A binder for this T9SS type A sorting domain-containing protein from Aestuariivivens faces a problem of mixed chemistry. The site is built largely from strands and loops where lysines, glutamates and an arginine lie among hydrophobic side chains, so a partner must cover greasy surface while accommodating charges of both signs.

Target sequence: MPVEEFILNKTLNIFPNPLRHGNDITVSFGSLITVKASLYSITGKKIFQVNIENQDRKVINLTNLVNGVYMLKIEKGEALVTRKIVIMK

Starting nanobody (VHH): QVQLVESGGGLVQAEGSLRLSCLVSGDSFNANFLGWYRQAPGKQREFVARIDDDGGTLYADSVRGRFTISKDNSKKTLYLQMGSLQPEDTAVYYCRLFDFPVYWGQGTQVTVSS

Co-folded model of the target and the binder:
Amino acid sequence: MPVEEFILNKTLNIFPNPLRHGNDITVSFGSLITVKASLYSITGKKIFQVNIENQDRKVINLTNLVNGVYMLKIEKGEALVTRKIVIMK
Amino acid sequence: QVQLVESGGGLVQAEGSLRLSCLVSGDSFNANFLGWYRQAPGKQREFVARIDDDGGTLYADSVRGRFTISKDNSKKTLYLQMGSLQPEDTAVYYCRLFDFPVYWGQGTQVTVSS
């Protein structure tokens, strides 16, 4: 298992989760990183994709998404980490 | 629940070929990322190949050009076509579903003799 994936899996933090108030989540990496982030519905439909370049966090606006469960995938080379996102407003 | 079952491993001569299969049970196969890893004796498990939700592929440098990852969504089966096999390809090969949580298969042994 690649060291980068282990580190990413350990340092990746997403808040608030569940999202109960407001429309924004923060994806925090703990250090400067370059990754691709993609959000999927529970049925596997890709909702959006964003490149995050040399940042330690990214604020993502979820205003137009209905309540439910989503999957966020963070990709850095061979490393890929998936997190569940819950919207319950 | 999700289960991953690898098959197709065995003993093969150097320069030979093998095709590995990984059958994925459950509803998570479509629209997910799937991959192959391997672990040789005394070594850490290492990445071999990944196929993403839209068919894009990524290969470790050591296997690029010799191995081909593919999937058949109707059969919920992930494949690894291995060609030009060398003794250093000897390992237990594992399939992986990149869901939350991550799911692993039990592994299938590939042994390449000279």
């Amino acid at each position: 298992m690649p060291v980068e994936e282990f580190i990413l899996n350990k340092t990746l933090n997403i808040f608030p989760n569940p999202l109960r108030h407001g429309n924004d989540i923060t994806v925090s990496f703990g250090s400067l990183i370059t990754v691709k982030a993609s959000l999927y519905s529970i049925t596997g439909k890709k909702i959006f994709q964003v490149n995050i370049e040399n940042q330690d966090r990214k604020v993502i606006n979820l205003t137009n998404l209905v309540n439910g469960v989503y999957m966020l995938k963070i990709e850095k080379g061979e490393a890929l980490v998936t997190r569940k996102i819950v919207i319950m407003k | 629940q999700v289960q991953l079952v690898e098959s197709g491993g065995g003993l093969v001569q150097a320069e030979g070929s093998l095709r590995l299969s990984c059958l994925v049970s459950g509803d998570s196969f479509n629209a997910n990322f799937l991959g192959w890893y391997r672990q040789a004796p005394g070594k850490q498990r290492e990445f071999v190949a990944r196929i993403d939700d839209d068919g894009g592929t990524l290969y470790a440098d050591s296997v690029r050009g010799r191995f081909t990852i593919s999937k058949d969504n109707s059969k919920k089966t992930l494949y690894l076509q291995m060609g030009s096999l060398q003794p250093e390809d000897t390992a237990v090969y594992y399939c992986r579903l990149f869901d939350f949580p991550v799911y692993w298969g039990q592994g299938t042994q590939v042994t390449v003799s000279s």

All structures and binding outcomes here are computer predictions, not measurements. Residues are numbered sequentially along each chain, without an antibody numbering scheme. Each variant is made from, and compared with, the best design so far, called the parent sequence.

## Variant 1: L58→R

The binder's L58, in CDR2, rests against target E78. With L58→R, predicted affinity is far lower than that of the parent sequence, which stays in place. No reliable bound arrangement emerges, so the cause is uncertain, but a nearby glutamate is evidently not enough to recommend arginine.

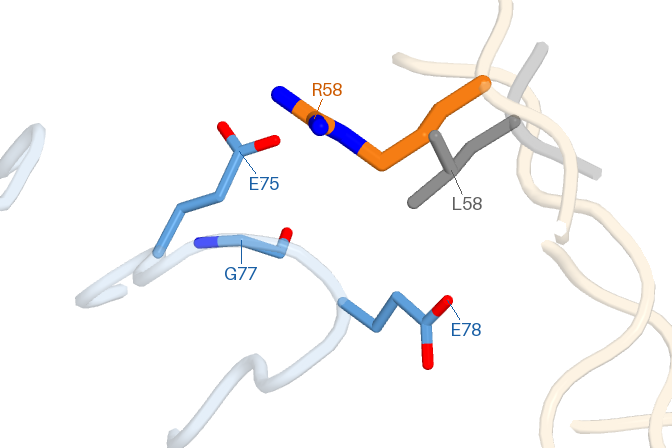
L58→R near target E75, G77 and E78, with the old side chain in gray, the new one in orange and target residues in blue. Dashes in these pictures mark polar contacts in a single prediction; the text goes by what most predictions agree on, which may be fewer bonds.

## Variant 2: F100→D

In CDR3, F100 lies against target M71 and T82. On the matter of F100→D, predicted binding improves, and this becomes the parent sequence. D100 contacts target T82, R83 and K84 and hydrogen bonds to the K84 backbone, while binder F33 gains contact with target Y40. A carboxylate probably suits this basic stretch better than a phenyl ring does.

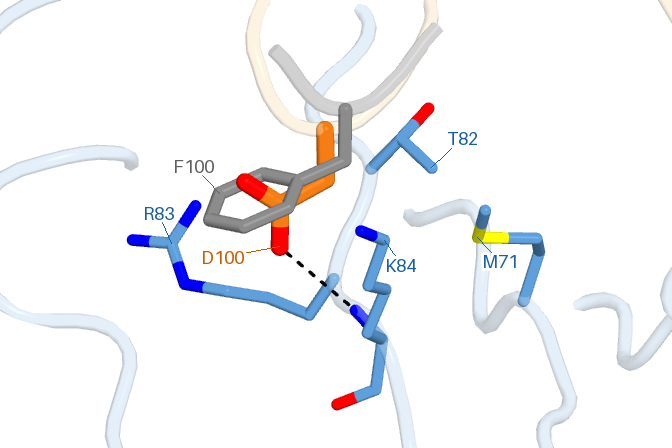
F100→D with target M71, T82, R83 and K84.

## Variant 3: D100→R

D100→R reverses the charge that sits beside target T82, R83 and K84. The short version: likely much worse binding, so D100 stays. R100 brings its positive charge close to target R83, and binder F98 loses its backbone hydrogen bond to target T82. Repulsion plausibly unsettles the loop.

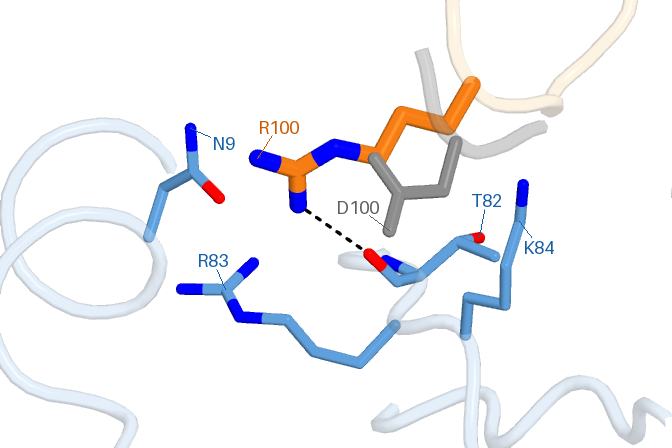
D100→R with target N9, T82, R83 and K84.

## Variant 4: F98→V and D100→Y

CDR3's F98 leans on target L80 and hydrogen bonds through its backbone to K73 and T82, while D100 bonds to the target's K84 backbone. This variant has far lower predicted affinity and is set aside. V98 still touches L80 and Y100 meets M71 and K84, but all those hydrogen bonds disappear. Either substitution could be responsible.

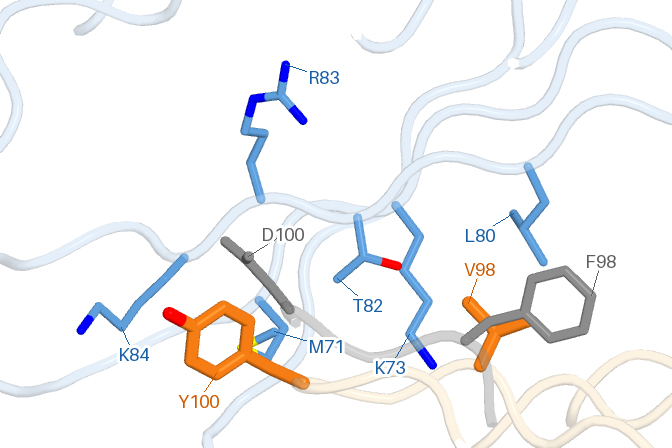
F98→V and D100→Y with target M71, K73, L80, T82, R83 and K84.

## Variant 5: D99→N

CDR3's D99 only grazes target M71 and T82. With D99→N, modelled binding is essentially unaffected, and the parent sequence is retained. N99 merely brushes T82, suggesting that this peripheral charge contributes little.

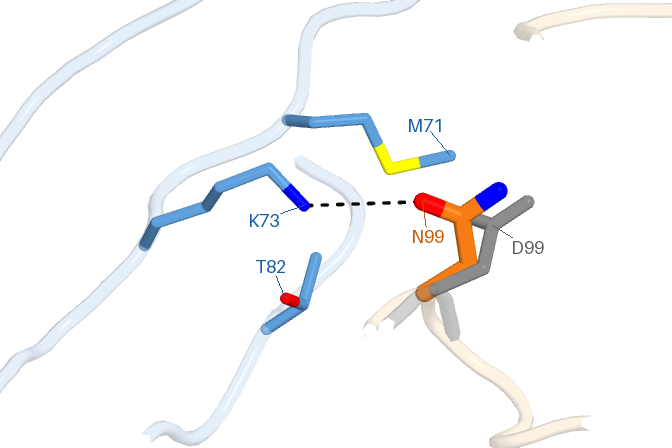
D99→N with target M71, K73 and T82.

## Variant 6: F98→L

F98→L puts an aliphatic side chain in place of the ring that covers target L80. Much worse binding is the prediction, so F98 remains. The model finds no convincing complex, which suggests that hydrophobicity alone is insufficient here.

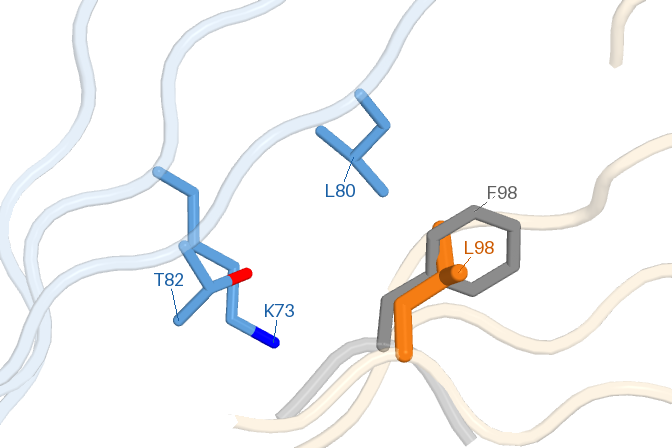
F98→L with target K73, L80 and T82.

## Variant 7: F98→G

F98→G removes the side chain from the residue that meets target K73, L80 and T82. Computed affinity is far lower, and the parent sequence stands. Again the complex has no dependable geometry. Although F98 makes its hydrogen bonds through the backbone, its ring may hold that backbone in position.

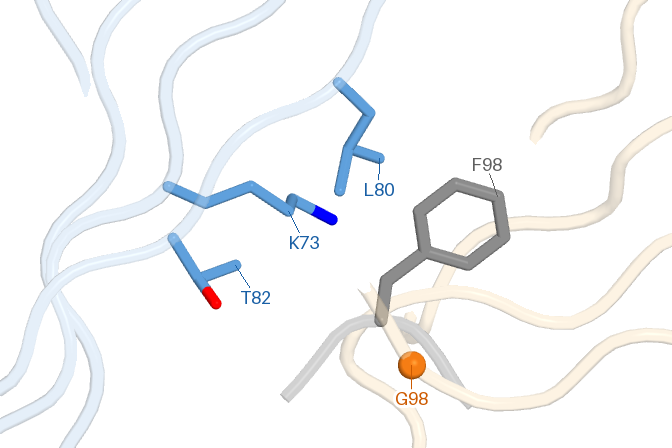
F98→G with target K73, L80 and T82.

## Variant 8: S28→N and F98→Y

S28, in CDR1, has no lasting contact with the target, whereas F98 engages target K73, L80 and T82. For this pair, predicted binding improves, and both substitutions enter the parent sequence. N28 remains uninvolved, and Y98 reproduces the phenylalanine's contacts. The contacts do not explain the gain, and neither substitution can be credited alone.

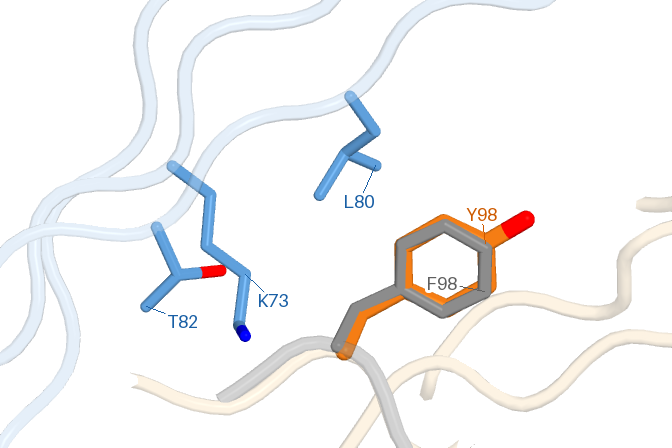
F98→Y with target K73, L80 and T82.

## Variant 9: D53→E

CDR2's D53 touches target Y40 and hydrogen bonds to it. The short version for D53→E: likely no change in binding, so D53 is kept. E53 makes the same interactions, implying that there is room for the extra methylene but little to gain from it.

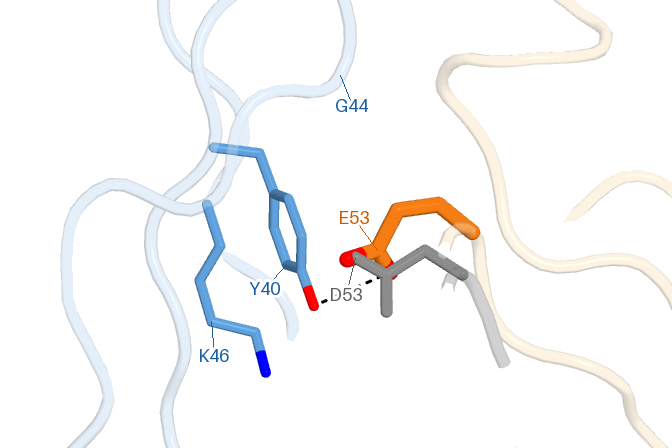
D53→E with target Y40, G44 and K46.

## Variant 10: R50→I

CDR2's R50 forms a salt bridge with target E75, hydrogen bonds to the backbone of G77 and E78, and lies against L80. R50→I has far lower predicted affinity and is dropped. The nanobody docks differently, with I50 against target V3, F6 and I7. Isoleucine cannot supply the polar network that seems to fix the original orientation.

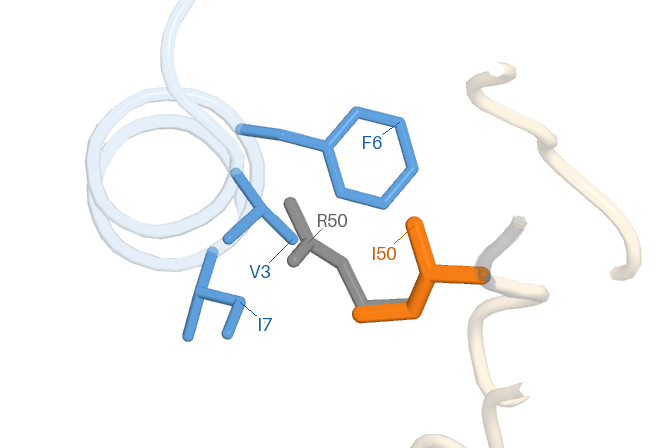
R50→I with target V3, F6 and I7, the old binder overlaid on the new pose.

## Variant 11: F33→W and D99→A

CDR1's F33 nestles against target Y40, K73 and L80, while D99 skims M71 and T82. With both substituted, modelled binding suffers, leaving the parent sequence unchanged. W33 hydrogen bonds to Y40 and contacts K73, E75 and L80, and A99 hardly reaches T82. The larger ring may fit less well, though this pair cannot establish that.

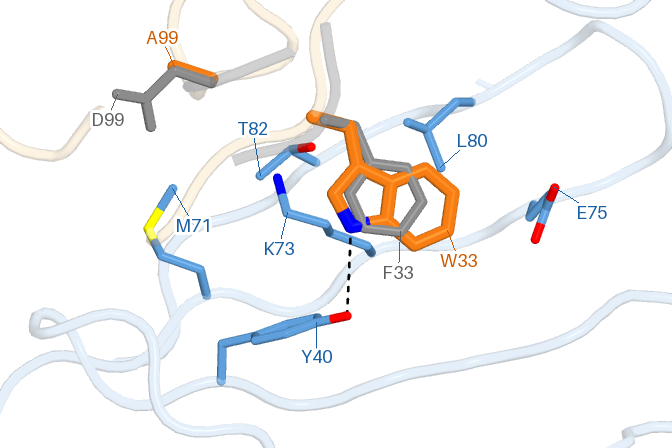
F33→W and D99→A with target Y40, M71, K73, E75, L80 and T82.

## Variant 12: F33→W and D52→S

The same substitution at F33 now accompanies one at CDR2's D52, which makes no steady contact with the target. Binding is likely worse, and neither is adopted. W33 repeats its interactions with target Y40, K73, E75 and L80, while S52 stays out of contact. Suspicion of the tryptophan grows.

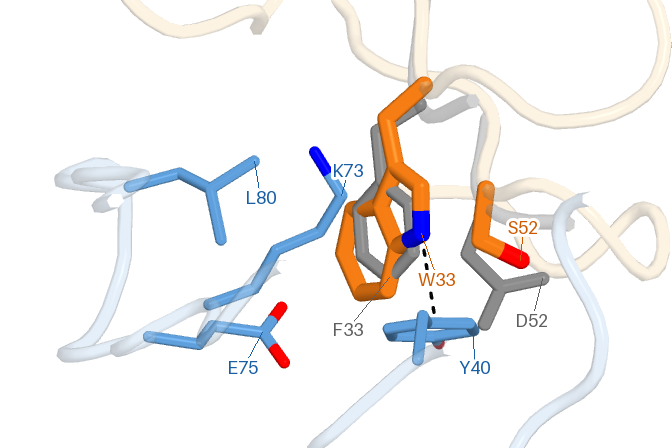
F33→W and D52→S, showing target Y40, K73, E75 and L80.

## Variant 13: F33→W and L34→G

Here F33→W is paired with a substitution at its neighbor L34, which does not consistently touch the target. Predicted affinity is lower than for the parent sequence, which is kept. W33 behaves as before, and G34 adds no contact. Tryptophan is never tested alone, but it is the common factor in three declines, so its bulk probably outweighs its new hydrogen bond.

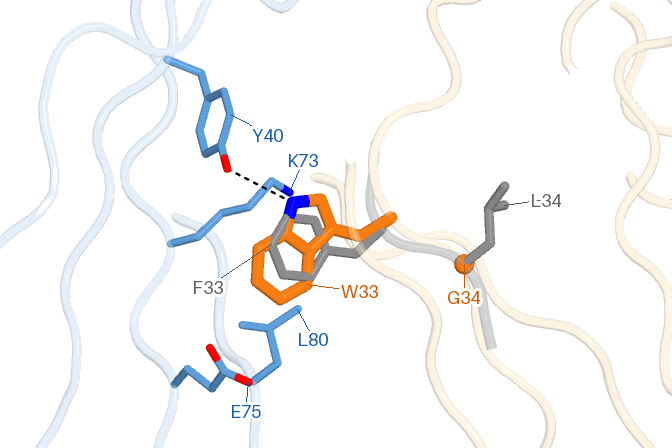
F33→W and L34→G, showing target Y40, K73, E75 and L80.

## Variant 14: L58→Y

L58→Y places a phenol where leucine meets target E78. Computed binding suffers badly, so leucine stays. Y58 hydrogen bonds to target E75, but binder D52 now sits near that same negative charge, and binder R50 loses its bond to the target's G77 backbone. A larger side chain here, whether tyrosine or arginine, may disturb the network around R50.

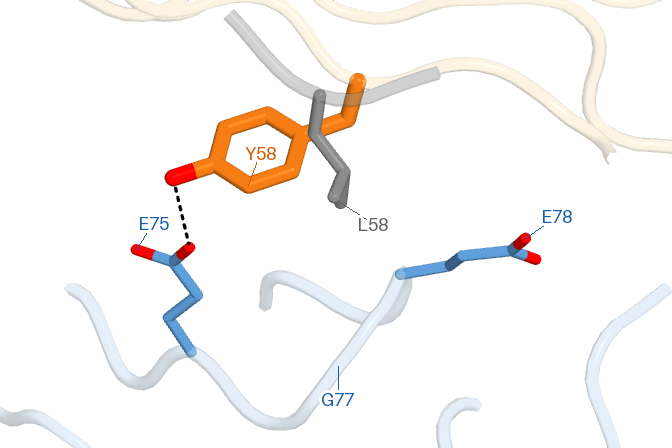
L58→Y with target E75, G77 and E78.

## Variant 15: R50→L

R50→L substitutes the arginine that engages target E75, G77, E78 and L80. The likely result is much worse binding, and R50 is retained. No trustworthy docking is found. Like isoleucine, leucine lacks the charge and hydrogen bond donors that this target loop appears to need.

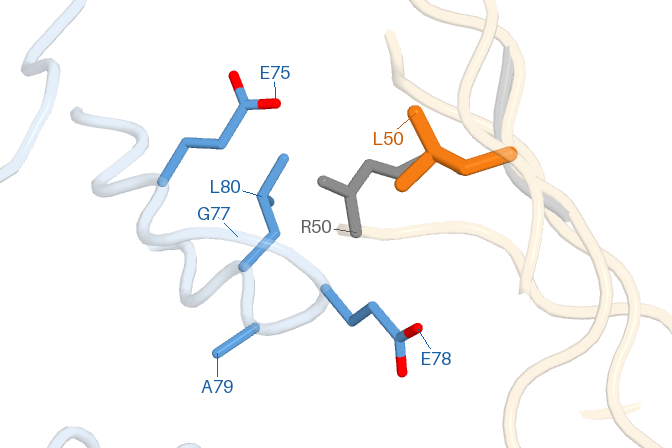
R50→L with target E75, G77, E78, A79 and L80, the variant overlaid on the earlier design's pose.

## Variant 16: D54→L and Y98→F

In the parent sequence, CDR2's D54 forms a salt bridge with target K46, and Y98 engages K73, L80 and T82. This variant has lower predicted affinity and is not carried forward. L54 makes no stable contact, while F98 preserves the tyrosine's interactions. The missing salt bridge is a plausible cause, but losing the hydroxyl may also matter.

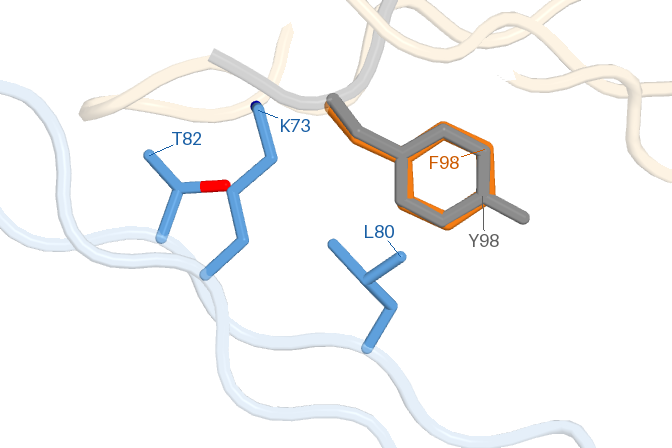
Y98→F with target K73, L80 and T82.

## Variant 17: F33→N

F33→N puts a small amide in place of the ring against target Y40, K73 and L80. Predicted binding suffers greatly, so F33 stays. N33 touches L80 and hydrogen bonds to K73, which also gains a salt bridge with binder D53, but binder N32 loses its bond to K73 and R50 its bond to G77. The new polar contacts apparently cannot replace a well-fitting ring.

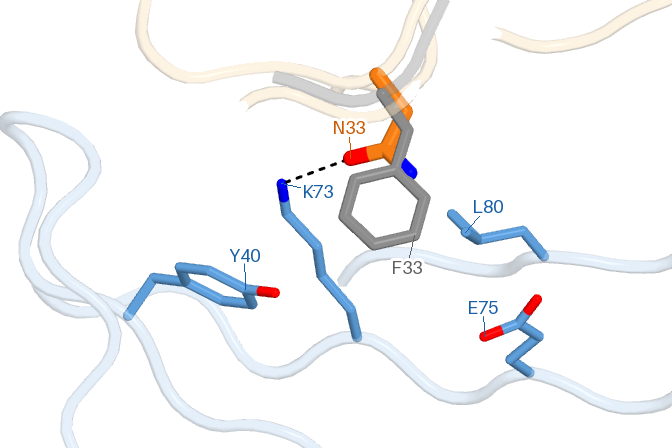
F33→N with target Y40, K73, E75 and L80.

## The final design and what the target wants

The best design is variant 8, which carries S28→N, F98→Y and F100→D. It is predicted to bind far better than the starting nanobody, with moderate confidence in the modelled interface.

Final sequence: QVQLVESGGGLVQAEGSLRLSCLVSGDNFNANFLGWYRQAPGKQREFVARIDDDGGTLYADSVRGRFTISKDNSKKTLYLQMGSLQPEDTAVYYCRLYDDPVYWGQGTQVTVSS

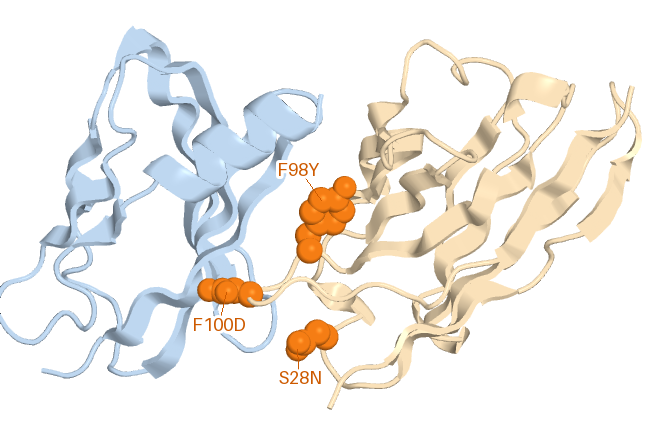
The final complex, with the target in pale blue, the binder in pale orange and side chains that differ from the start as orange spheres.

The predictions favor two aromatic binder residues around target L80 and K73: phenylalanine at 33, and tyrosine or phenylalanine at 98, whose backbone bonds to target K73 and T82. They favor arginine at 50 for the target's E75, G77 and E78, a compact leucine at 58, and aspartate at 100 beside target R83 and K84.

Around this core, either acidic residue at binder position 53 serves target Y40, and D54 is probably worth keeping for target K46. Position 99 tolerates asparagine. Binder N32, F47 and R96 contact target K73, E78 and E5, respectively, but their importance is untested.

The predictions disfavor positive charge at 100, aliphatic residues at 50, loss of the ring at 33 or 98, larger side chains at 58, and probably tryptophan at 33. On this surface, a new hydrogen bond seems a poor trade when it disrupts the contacts already in place.